# Designing a minibinder for a probable deoxycytidylate deaminase

The target is a probable deoxycytidylate deaminase from Endopterygota.

Target sequence: MNLSESLANMSIQNDNTEQIQKKREDYIGWTDYFMAVAFLAAKRSKDPHFQVGACIVNQDMRIVGVGYNGMPRGCSDDIYPWEKGKKKLYVCHAEMNAILNKNSSDVWGCTIYVKLFPCNECAKIIIQSGIKEVVYVSDKKAKKVEYKASRQMLKDAGVICTYVFF

Starting binder: SQEEAEKNLIEFAKEEGVTPSFALVVSALVSIDLAAKGKKYEDYTPEELKQIAKDAVKYVRGED

Nothing here is measured: all structures and outcomes are computed predictions.

## The binder's ends and central helix

Step 1. What happens to binding when the starting design carries D64N?

Prediction: Binding probably deteriorates. Asp64, at the binder's tail, forms salt bridges with target Lys115 and Lys140. Neutral Asn64 only grazes Lys140, and binder Tyr59 loses contact with target Phe39. The missing charge is the likely cause. The starting design remains the parent, meaning the best design so far.

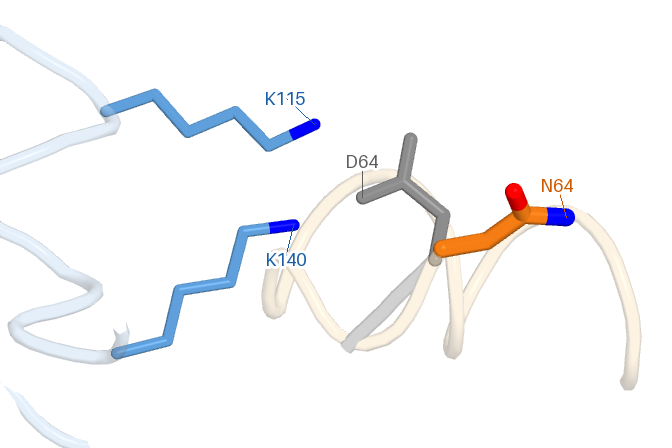
D64N beside target Lys115 and Lys140, with the old side chain gray, the new one orange and target residues blue. In every panel, a dashed line is a polar contact in that particular model; the text counts only contacts that most of the models share.

Step 2. Would E3D make the binder better?

Prediction: Probably not; it looks unchanged. Neither glutamate nor the shorter aspartate keeps a hold on the target from this spot in the first helix. The parent retains Glu3.

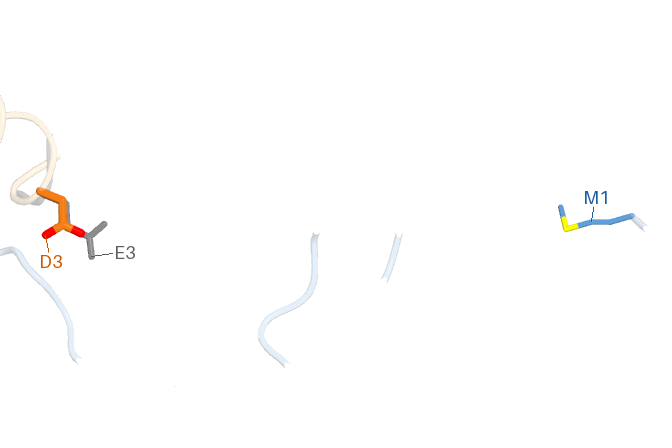
E3D, shown with target Met1.

Step 3. Does the variant with K7Q, F22W and G62D bind more tightly than the parent?

Prediction: Yes, more tightly. In the binder's central helix, Trp22 retains phenylalanine's contacts with target Asp32, Phe39 and Phe166, and its larger ring also reaches Met35 and Ala36. In the tail, Gly62 only brushes target Lys115, Ser138 and Lys140. Asp62 settles against them, forming salt bridges with the lysines and a hydrogen bond with the serine, while binder Asp64 gives up its bridge to Lys115.

Position 7, in the first helix, makes no lasting contact either way. The ring and the acid are plausible contributors, but this step cannot separate them. All three substitutions carry forward.

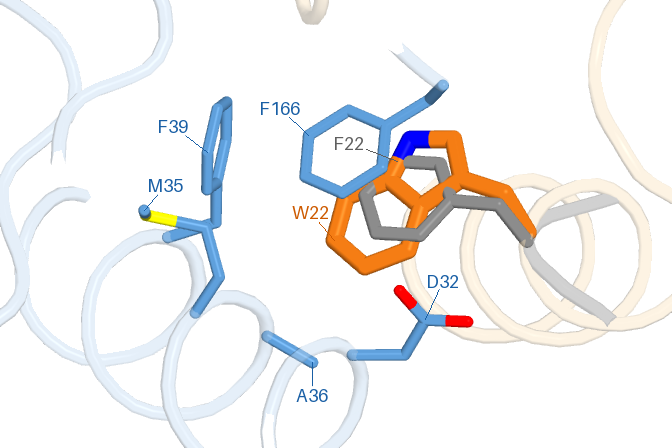
F22W among target Asp32, Met35, Ala36, Phe39 and Phe166.

## Around target Phe39 and the lysines

Step 4. Does L29N help or hurt?

Prediction: It hurts badly. Leu29, in the central helix, rests against target Phe39 and Lys43. With Asn29, the binder cannot be placed reliably. A polar amide probably suits an aromatic ring and lysine's hydrocarbon stem less well than leucine does.

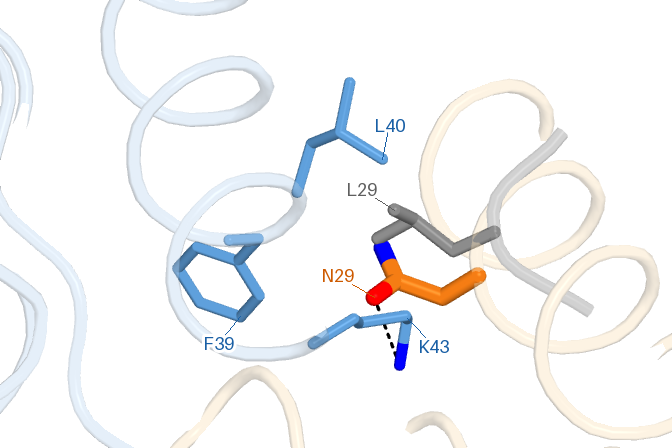
L29N with target Phe39, Leu40 and Lys43.

Step 5. What is the call on D33M: keep, cut or indifferent?

Prediction: Cut; binding worsens. Asp33, in the central helix, forms a salt bridge with target Lys43, whereas Met33 can only lean on it. Binder Ile32 gains contact with target Leu40, and Lys43 trades binder Leu29 for Tyr59. The new packing apparently cannot replace the charge pair.

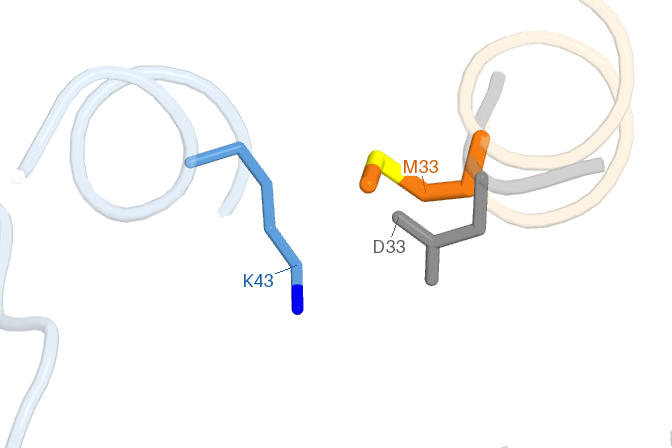
D33M beside target Lys43.

Step 6. What happens to binding with W22V, L24K and D62Q together?

Prediction: It probably deteriorates sharply. Of tryptophan's partners on the target, small Val22 retains only Phe166. Gln62 stays against its neighbors without the salt bridges or hydrogen bond. Lys24, in the central helix, keeps leucine's contact with target Ile28 and adds Asp26.

Binder Val25, Ile32 and Val60 pick up target Asp32, Leu40 and Phe166, respectively, while binder Tyr59 leaves target Phe39. Losing the ring and the acid may outweigh the gains, though no substitution is isolated here.

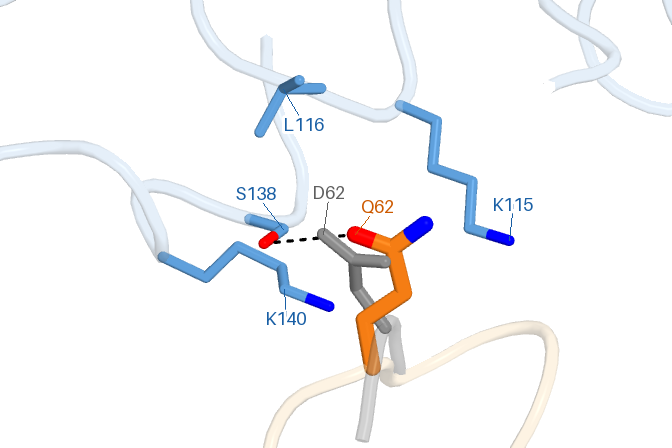
D62Q with target Lys115, Leu116, Ser138 and Lys140.

Step 7. Would V60I make the binder better?

Prediction: Probably not; it looks worse. Both side chains touch target Phe39 from the third helix, and binder Leu29 and Ile32 even gain contact with target Leu40. These contacts do not explain the decline.

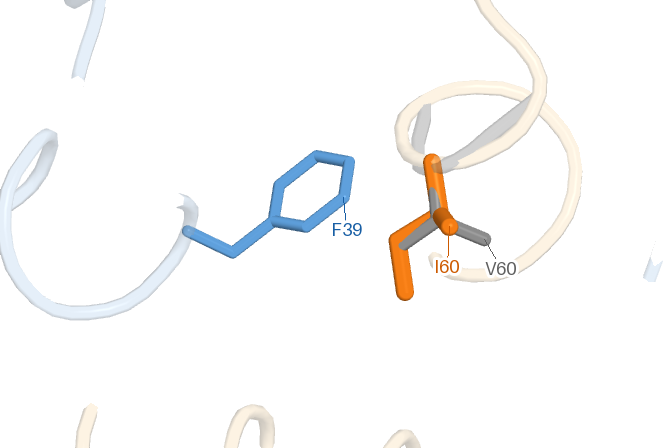
V60I beside target Phe39.

Step 8. Does the variant with L29Y, D33N and D64R bind more tightly than the parent?

Prediction: No, far less tightly. No dependable bound arrangement emerges. Tyr29 may crowd leucine's place by target Phe39, Asn33 lacks the charge that pairs with target Lys43, and Arg64 puts a positive charge where aspartate grazes target Lys140. Any of these could contribute.

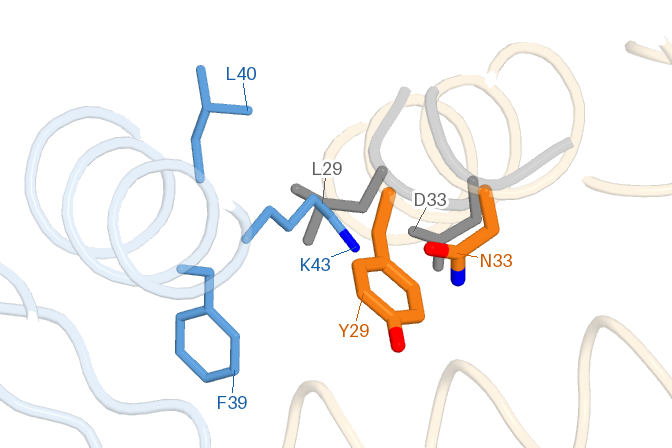
L29Y and D33N laid onto the parent's pose, with target Phe39, Leu40 and Lys43.

Step 9. Does D62N help or hurt?

Prediction: It hurts greatly. Binder Asn62 still touches target Lys115 and hydrogen-bonds to Ser138, but the salt bridges disappear, along with all contact with Lys140. Because asparagine closely matches aspartate in shape, the negative charge seems to be what matters.

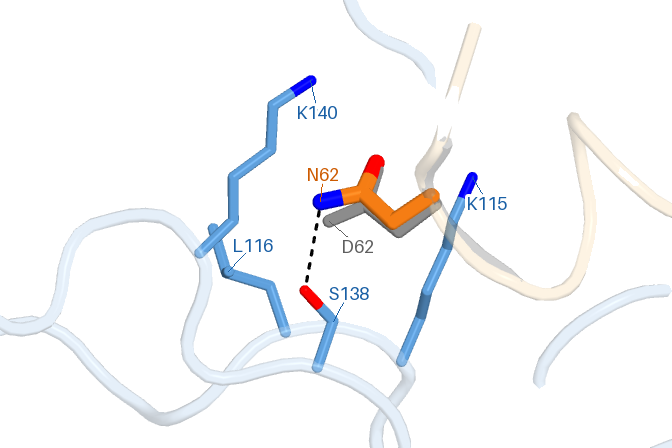
D62N with target Lys115, Leu116, Ser138 and Lys140.

## The target's Ile28 loop and C-terminus

Step 10. Is V25E one to keep, one to cut, or a matter of indifference?

Prediction: Cut; binding worsens severely. Val25, in the central helix, nestles against target Ile28 and Ala36. The Glu25 variant has no reliable placement, probably because burying a charge against these nonpolar side chains is costly.

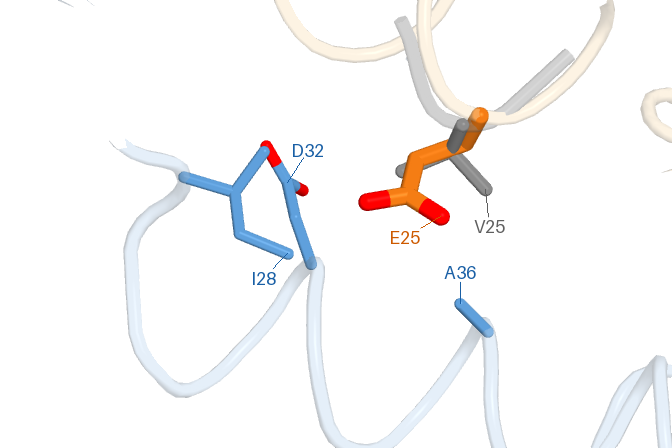
V25E with target Ile28, Asp32 and Ala36.

Step 11. What happens to binding when the binder carries R61E?

Prediction: It probably deteriorates a great deal. Arg61, in the third helix, lies against target Phe165 and hydrogen-bonds to the backbone of Phe166. With Glu61, the binding geometry is uncertain. The shorter, oppositely charged side chain presumably cannot reproduce arginine's hold on the end of the target chain.

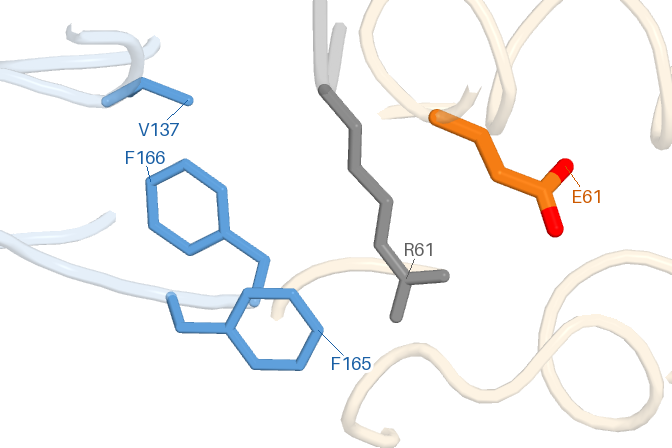
R61E laid onto the parent's pose, with target Val137, Phe165 and Phe166.

Step 12. Would L24R make the binder better?

Prediction: Probably, yes. Binder Leu24 touches target Ile28. Arg24 instead lies against target Asp26 and hydrogen-bonds to its backbone. Arginine's long reach and hydrogen-donating tip appear to suit this loop. L24R joins the parent.

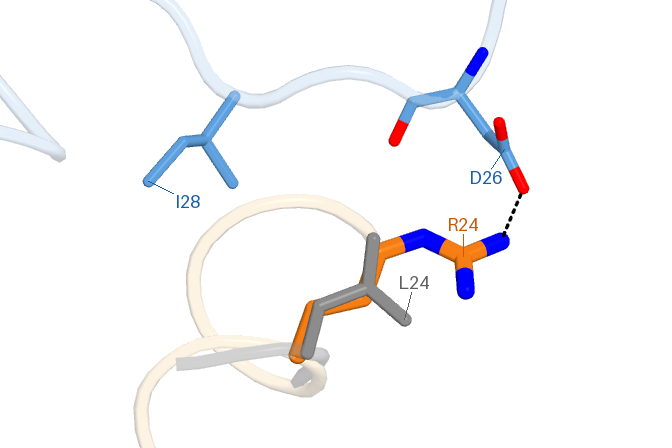
L24R beside target Asp26 and Ile28.

## The Phe39 patch and its flanks

Step 13. Does the variant with L29K, Y59R and D62S bind more tightly than the parent?

Prediction: No, much less tightly. Its position on the target is unresolved. Lys29 brings charge to leucine's nonpolar site, and Ser62 cannot form aspartate's salt bridges. Arg59 replaces a third-helix tyrosine that touches target Phe39 and makes a backbone hydrogen bond to target Lys115. The damage may be shared among them.

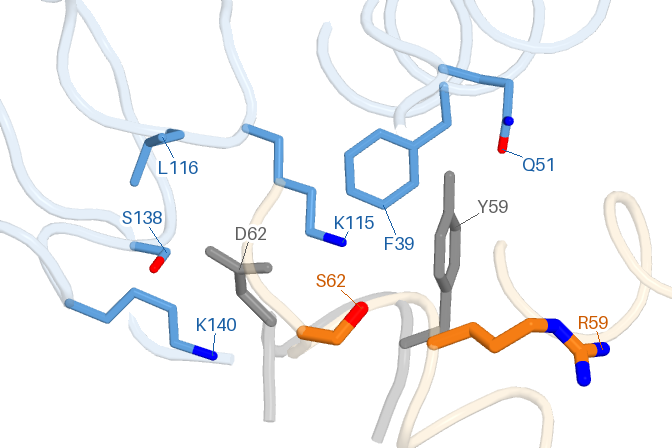
D62S and Y59R with target Phe39, Gln51, Lys115, Leu116, Ser138 and Lys140.

Step 14. Does V60S help or hurt?

Prediction: It helps. Binder Ser60 touches target Phe39 as valine does, so the contacts offer no clear reason. Since the larger isoleucine fares worse, this position may prefer a small side chain. V60S carries forward.

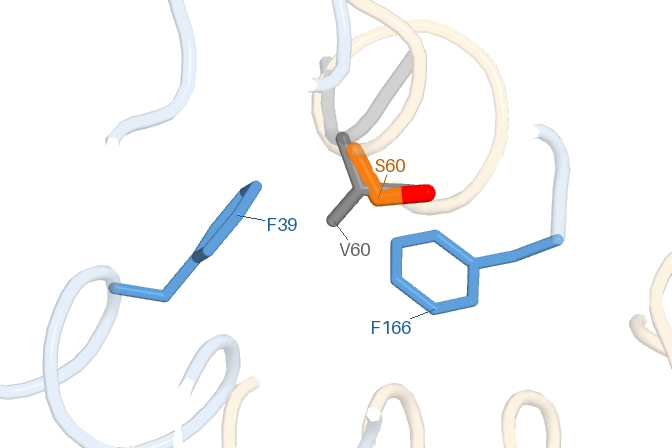
V60S with target Phe39 and Phe166.

Step 15. What is the call on L29A: keep, cut or indifferent?

Prediction: Cut; binding worsens drastically. In this parent, Leu29 meets target Phe39, Leu40 and Lys43. Ala29 makes no lasting contact, and binder Tyr59 and Ser60 also come away from Phe39. Being nonpolar is apparently not enough without leucine's reach.

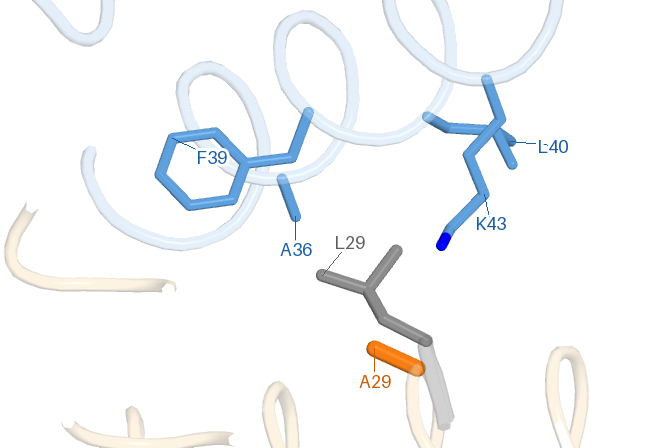
L29A with target Ala36, Phe39, Leu40 and Lys43.

Step 16. What happens to binding with V18E, R24L and I32Y together?

Prediction: It probably deteriorates steeply. The modelled complex is too uncertain to assign new contacts. Glu18 puts a charge in the binder loop where valine touches target Phe166. Leu24 gives up arginine's hydrogen bond to target Asp26, and Tyr32 adds bulk where isoleucine meets target Leu40 and Lys43. Step 12 suggests that the reversal at position 24 costs something, but the other effects cannot be separated.

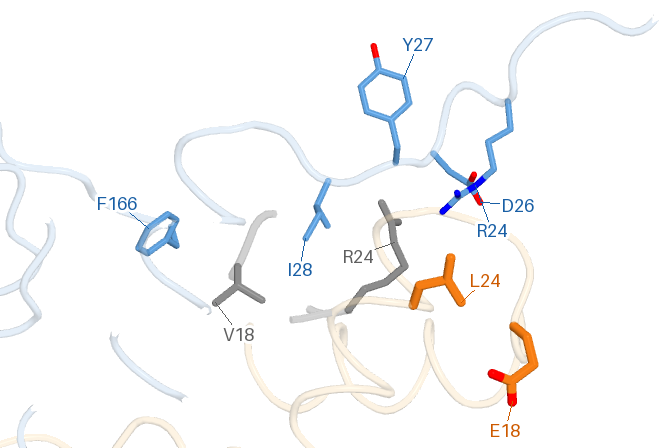
Binder substitutions R24L and V18E laid onto the parent's pose, with the target's own Arg24, Asp26, Tyr27, Ile28 and Phe166.

## The whole interface

The best design comes from step 14 and carries K7Q, F22W, L24R, V60S and G62D. It is predicted to bind far better than the starting design.

Final binder: SQEEAEQNLIEFAKEEGVTPSWARVVSALVSIDLAAKGKKYEDYTPEELKQIAKDAVKYSRDED

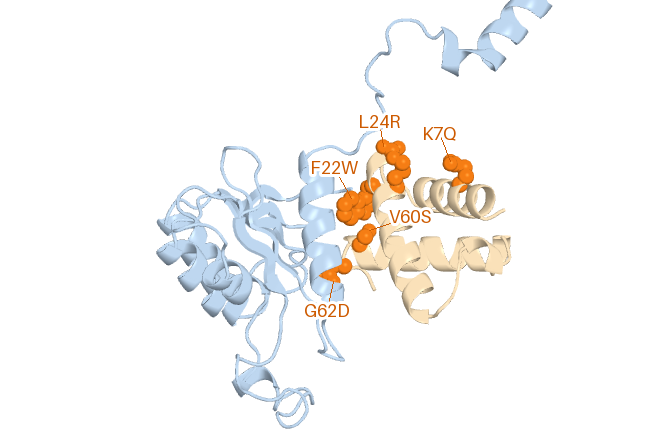
The final complex, with the target pale blue, the binder pale orange and side chains that differ from the start as orange spheres.

The predictions favor a nonpolar face on the binder's central helix: Val25 against target Ile28 and Ala36, and Leu29 against target Phe39, Leu40 and Lys43. Binder Val18, Trp22, Ile32 and Tyr59 extend this packing, though none is tested alone. Beside target Phe39, a small serine does best of the residues tried at binder position 60.

Around that face, the predictions favor matched polar partners. Binder Asp33 and Asp62 supply negative charge to the target's lysines, while Arg24 and Arg61 reach its backbone at Asp26 and Phe166. Binder Ser21, never varied, hydrogen-bonds to target Asp32.

In the binder, the predictions argue against neutralizing Asp33 or Asp62, putting glutamate at position 25 or 61, shrinking Leu29 or making it polar, and enlarging position 60.